Fitting a minibinder to an ArsR-type helix-turn-helix protein

A surface that mixes hydrocarbon with positive charge asks two things of a binder: it has to cover the greasy side chains, and it has to leave the charged ones with either water or a partner. This site, on an HTH arsR-type domain-containing protein from Pseudomonadota, poses that problem, with leucines, valines and a proline lying among lysines and arginines.

The target sequence is: MQADPLDTTYRALGDPSRRAMLQHLAHSRSLTVSELAAPLPIALPTVLKHLGVLERAHLVCRKKTGRTVMVTLAPAAMAEAMAWLERTEKFWTSRLDRLAETIPTARSPVLSPPTKESS

The starting design is a helical minibinder of 90 residues: SLSPEFIEAVNALKNKIDSYDDTIAFAVGHLLEELENAKSKKELKKIAEGYLEYFQDELEEYKEEEPISERKIEQAKEIISILEAMVESL

In silico complex, binder last:
Amino acid sequence: MQADPLDTTYRALGDPSRRAMLQHLAHSRSLTVSELAAPLPIALPTVLKHLGVLERAHLVCRKKTGRTVMVTLAPAAMAEAMAWLERTEKFWTSRLDRLAETIPTARSPVLSPPTKESS
Amino acid sequence: SLSPEFIEAVNALKNKIDSYDDTIAFAVGHLLEELENAKSKKELKKIAEGYLEYFQDELEEYKEEEPISERKIEQAKEIISILEAMVESL
């Protein structure tokens, strides 16, 4: 079963350590794995596992220069996830606006009692 | 008082690291650095167990990659075997 790329992105974002790693990269642009791991209260192999998840979701890239590996953001998948959220928020806002427009203001008091006939 | 088995496992990784796939070599490099800086047998065992779990999980990911890399799978299996021996020695 092929994973939906958007689903992969949102699963990758569902961990607080991974979100902290992304925030750190957003602030610093490029970090070694050791630098990325330093503020986290987790073991280095766990950080490496998280990096694998983020990389497979296309949220980060690793670039090797000699024996040094730098990690950077790869925002293409993030842009897709942001676009989905934005569309969804606009949909909900539009539905709420349509509901407000269709509530009859002309004939009913706002708190019309539950009368047997007016149901 | 580290055992000959432990020392042998560390040396096996050191001797093979330059032949590993880049991603695998990167993780092994961090493993070796952590082992060198550890201050107790308890720390060594915790480090080895952490990387054992890491490579076990990575092996399962490698089996799902397209295109599949038999080289990466073989390297991960070898490293898992070395780490199992290392943990047993601690």

On the target, V33, L44, P45, L48, K49 and R56 sit in helices, while R62, K64 and V69 sit in strands. Each trial mutates the best design so far, called the template, and is compared with it. All structures and outcomes here are model predictions, and none is an experimental measurement.

What does T23I do on the binder's second helix, where threonine only grazes target R62? The variant ranks lower and is dropped. Isoleucine rests against R62, but binder Y51 loses its contact with target L48, so the local gain may come at the expense of fit elsewhere.

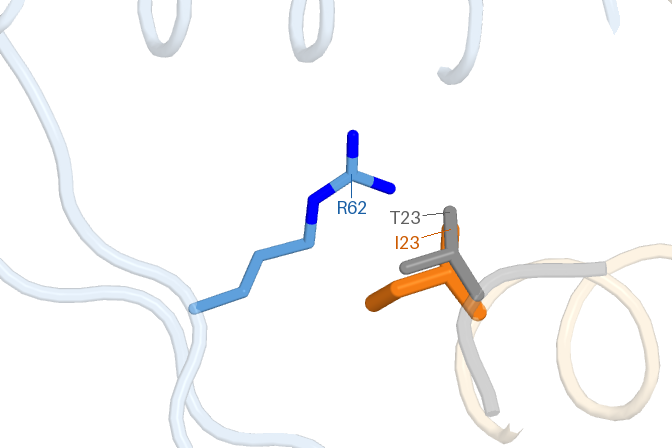
T23I beside target R62, with the old side chain in gray, the new one in orange and the target in blue. Dashes in these pictures mark polar contacts in a single prediction; the text goes by what most predictions agree on, which may be fewer bonds.

How does Y51F fare on the third helix, where tyrosine lies against target P45 and L48? Computed binding goes down. Phenylalanine touches the same two residues, so the contacts do not explain why removing the hydroxyl matters.

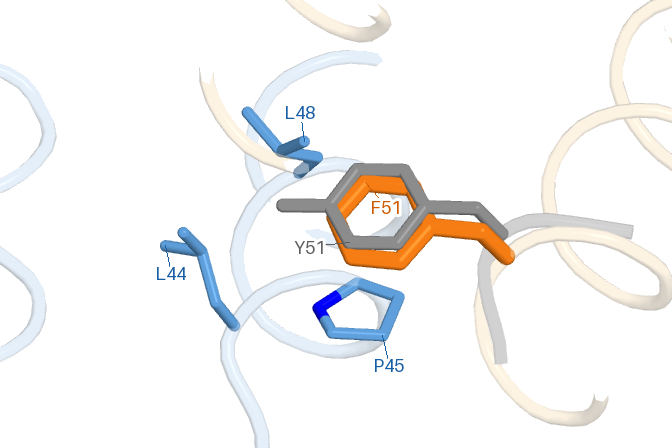
Y51F with target L44, P45 and L48.

What happens with H30A and E34W, at two second-helix positions that both lean on target L44? The design ranks far lower, and no reliable bound arrangement emerges. Alanine may leave a gap, or tryptophan may crowd the surface, but the two effects cannot be separated.

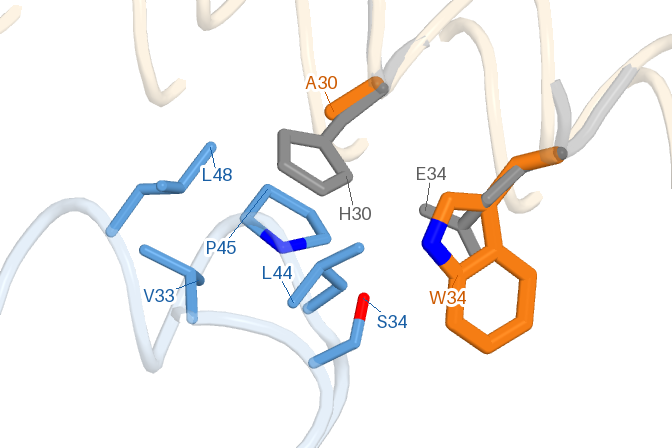
H30A and E34W overlaid on the template's pose, near target V33, L44, P45 and L48.

What about A27R, at a second-helix alanine that just brushes target L48? It is predicted to be strongly deleterious, leaving the binder's placement uncertain. A long, positive side chain probably fits poorly beside a leucine on an already basic surface.

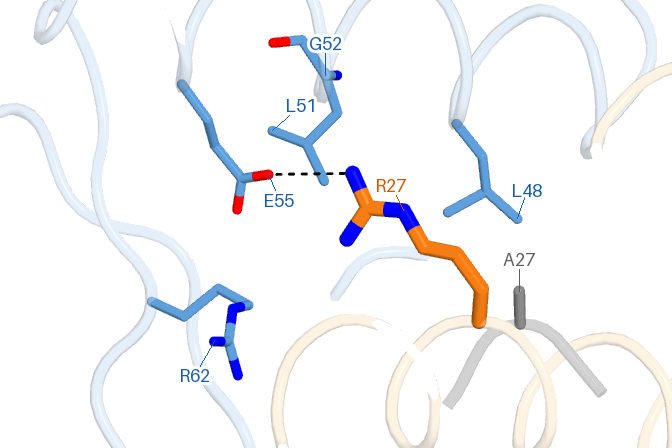
A27R with target L48, E55 and R62.

How do F26K and E61L work together? On the second helix, F26 covers target V33, L48 and V69, while on the third, E61 touches target R56 and forms a salt bridge with it. The pair underperforms badly in silico and yields no dependable complex. Adding a positive charge and removing an acidic partner could each be costly here.

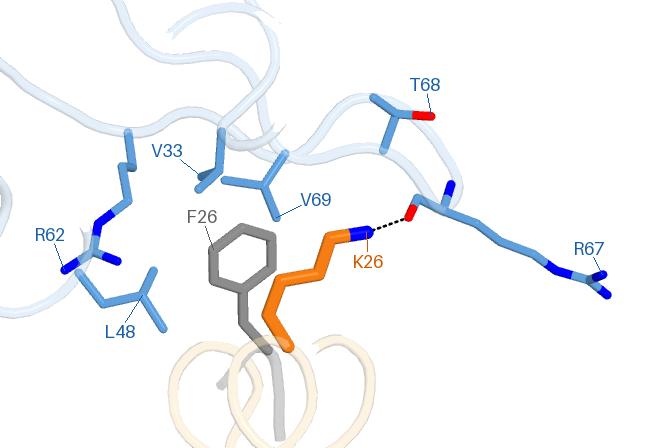
F26K among target V33, L48, R62 and V69.

What if F26D alone replaces that ring over target V33, L48 and V69? Computed binding goes up, and this design becomes the template. Aspartate keeps only the V69 contact, so packing does not account for the gain. Its negative charge may suit the basic surroundings, although it forms no salt bridge.

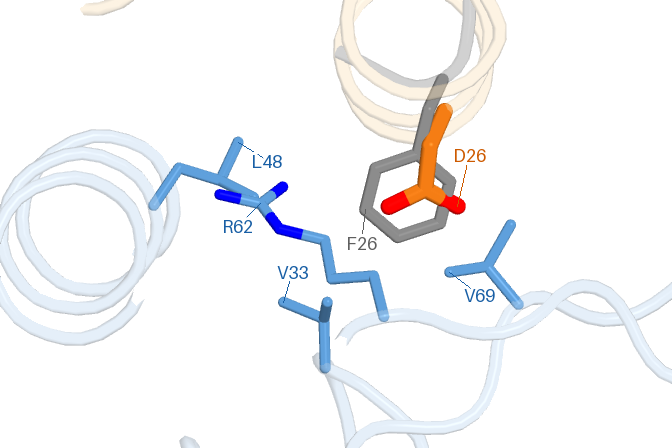
F26D among target V33, L48, R62 and V69.

What comes of combining T23I with D57E? T23 still only skims target R62, and D57, on the third helix, makes a salt bridge with target K49. The pair ranks higher, and both mutations join the template. I23 lies against target R62 and V69, E57 adds packing to the K49 bridge, and binder D22 gains contact with target K64. Glutamate's extra reach may help, or isoleucine may fit differently now that D26 is present. Neither mutation can take sole credit.

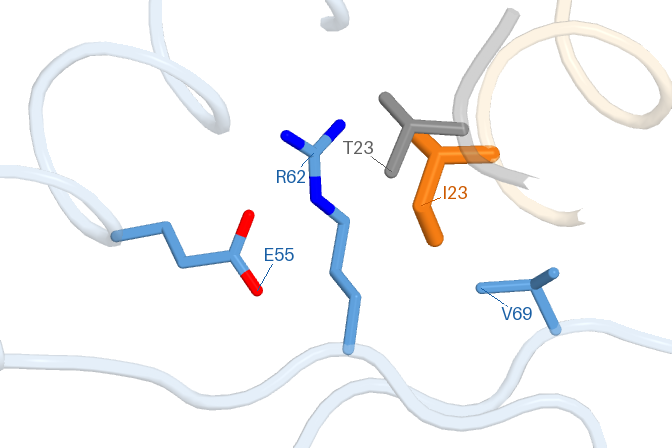
T23I with target E55, R62 and V69.

Do E8N on the first helix and E53S on the third make a difference, when neither glutamate has a lasting target contact? They are predicted to be neutral and are not kept. S53 makes a hydrogen bond to target K49, but such a bond may do little more than replace one to water.

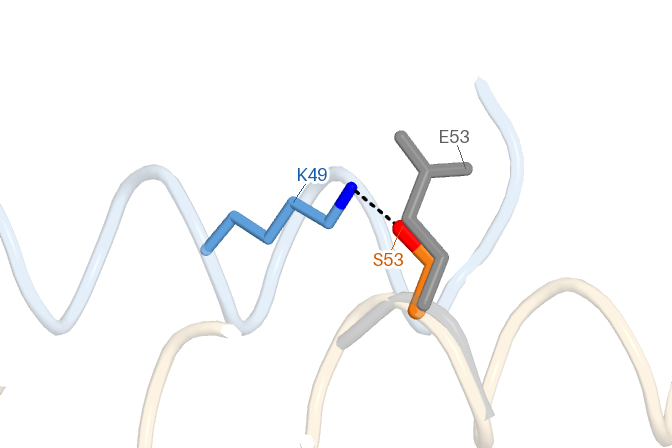
E53S with target K49.

What follows from H30F and E64L? In the template, H30 rests on target V33 and L44, while E64, on the third helix, has no regular partner on the target. The ranking is about the same, so the template stays. Phenylalanine meets the same two residues, suggesting that either ring can cover this patch, and L64 stays out of contact.

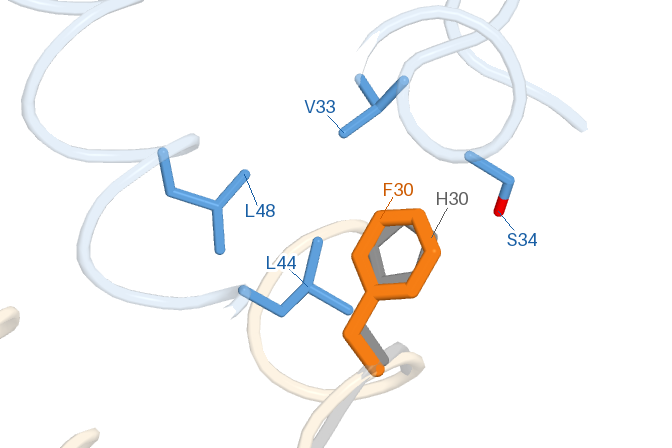
H30F with target V33, S34, L44 and L48.

And if H30F, at the histidine over target V33 and L44, is paired with E53S, at the unengaged glutamate? Computed binding holds roughly level, and neither mutation is adopted. F30 keeps both contacts and S53 again hydrogen bonds to target K49, which reinforces the idea that this extra bond brings little net gain.

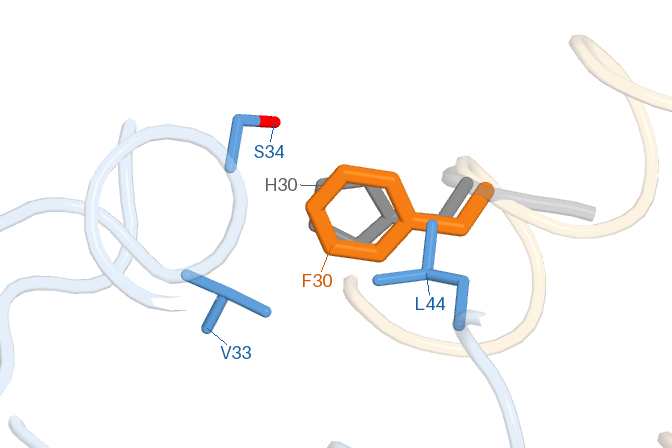
H30F with target V33, S34 and L44.

What is the effect of E34D and E58T, where E34 leans on target L44 and third-helix E58 forms a salt bridge with target R56? Together they are expected to hurt. D34 hardly reaches L44, and T58 has no stable contact. The shorter reach, the lost charge pair or both could be responsible.

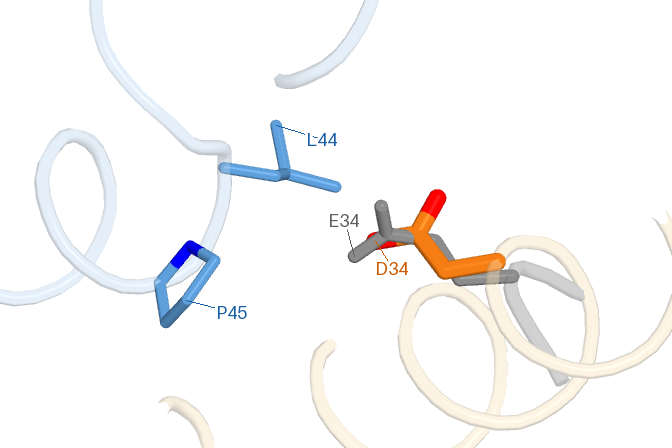
E34D with target L44 and P45.

How does the template respond to D26L and E34L, replacing acids that touch target V69 and L44, respectively? Computed binding goes down sharply. The binder shifts, with L26 contacting target V33, R62, V69 and V71 while L34 only grazes L44. Binder I23 loses its packing, and binder D22 leaves target K64 for R62, coming close to the like charge of target E55. Binder D18 gains a salt bridge to K64, but the new contacts apparently fail to make up for the disruption.

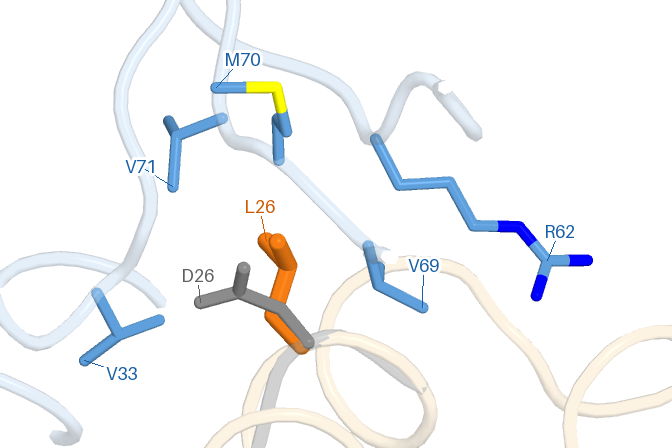
D26L with target V33, R62, V69 and V71, the old binder overlaid on the new pose.

Does K41R matter, at a third-helix lysine with no persistent target contact? It is predicted to be neutral and is left behind. Arginine keeps the charge and likewise stays off the target, so the interface probably sees no difference.

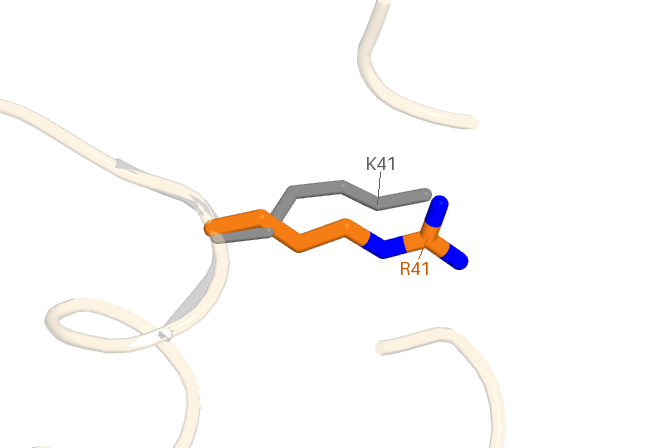
K41R, with no target residue near enough to draw.

Where do D26I and Y51E lead, given that D26 touches target V69 and Y51 now sits against target P45? The variant ranks far lower, and its position on the target cannot be predicted with confidence. Trading an aromatic ring for a charge beside proline is a plausible cause, though losing the aspartate may also contribute.

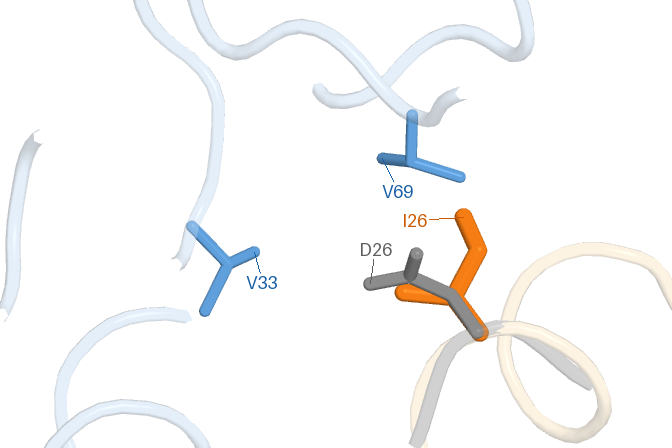
D26I overlaid on the template's pose, near target V33 and V69.

What does E36A change, at a second-helix glutamate that does not engage the target? It performs about like the template in silico and is not retained. Alanine makes no lasting contact either, suggesting that this charge contributes little to recognition.

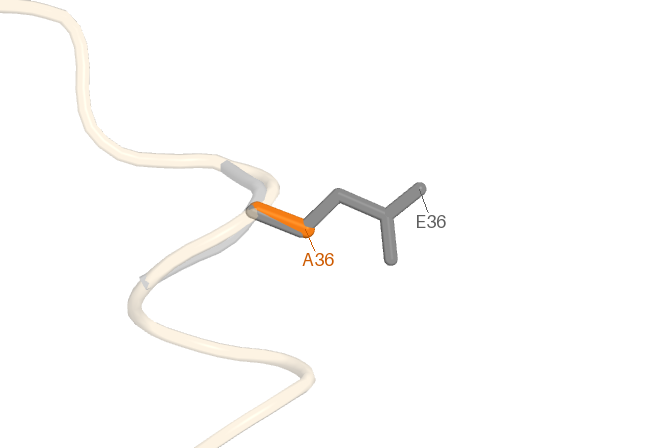
E36A, with no target residue within drawing range.

How does Y51I compare with the tyrosine lying on target P45? It underperforms by a wide margin in silico. Isoleucine still touches P45, but binder E57 loses its packing against target K49. Binder Y54 gains a hydrogen bond to target R62, and binder E58 bridges to R62 while approaching the negative charge of target E55. A branched side chain may seat the third helix less well than tyrosine does.

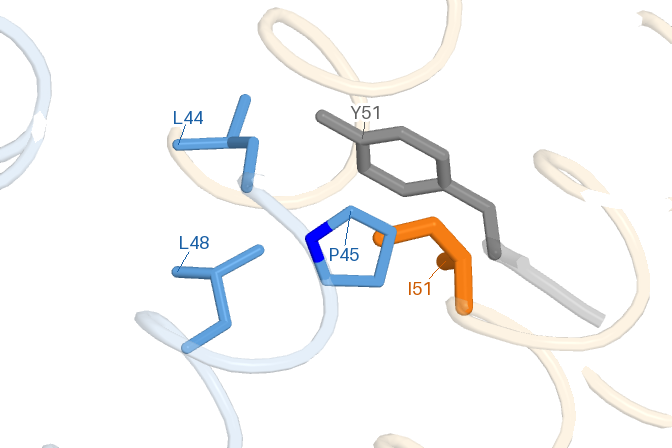
Y51I with target L44, P45 and L48.

What do D26Q and H30F bring, with D26 on target V69 and H30 on target V33 and L44? The combination is predicted to be deleterious. Q26 keeps V69, and F30 adds target L48 to the histidine's contacts. Since H30F appears in two neutral variants, suspicion falls on replacing the short, charged aspartate with a longer, uncharged amide.

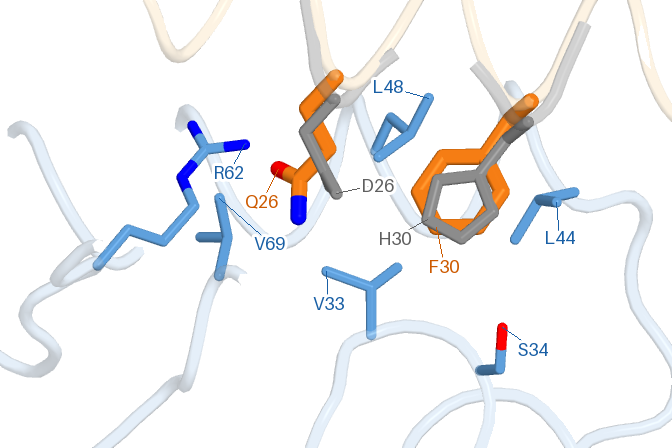
D26Q and H30F with target V33, L44, L48 and V69.

What does E64L do by itself, at the glutamate that has no regular target partner? Computed binding is essentially unchanged, and the template stands. Leucine finds no partner either, which suggests that it hides no substantial effect of H30F in their earlier pairing.

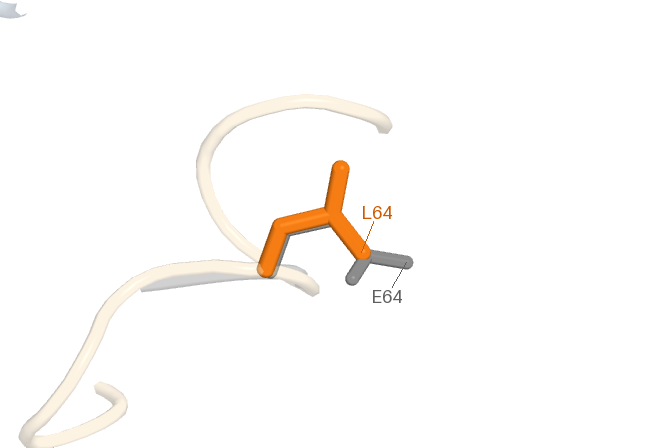
E64L, with no target residue close enough to show.

The best design overall carries T23I, F26D and D57E. It ranks far higher than the starting design, and its interface is predicted with confidence.

Its sequence is: SLSPEFIEAVNALKNKIDSYDDIIADAVGHLLEELENAKSKKELKKIAEGYLEYFQEELEEYKEEEPISERKIEQAKEIISILEAMVESL

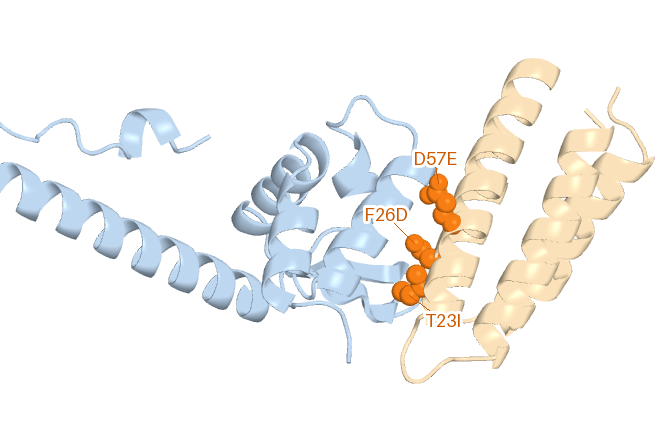
The whole final complex, with the target in pale blue, the binder in pale orange and the side chains of T23I, F26D and D57E as orange spheres.

For this target, the predictions favor a binder that presents two helices, with rings over the hydrophobic patch and acids near the basic residues. On the binder's second helix, D22 meets target K64 and I23 meets target R62 and V69, although that isoleucine is favored only in the company of D26 and E57. Position 26 does best with aspartate, which outranks a phenylalanine that touches more of the target. Position 30 appears to accept histidine or phenylalanine over target V33 and L44. Glutamate remains the best supported choice at 34, against L44, though its replacements all come paired with other mutations.

On the third helix, the predictions favor tyrosine at 51 against target P45, where phenylalanine is worse and isoleucine much worse. Binder Y54 covers target L48 and K49, but is never varied. Glutamates supply the salt bridges, from position 57 to target K49 and from 58 and 61 to target R56.

The predictions argue against arginine at binder position 27, and against combinations that strip acids from the interface or swap them for greasy side chains. The mutations tried away from the interface offer no computed gain, and added contacts alone are a poor guide to how a design ranks.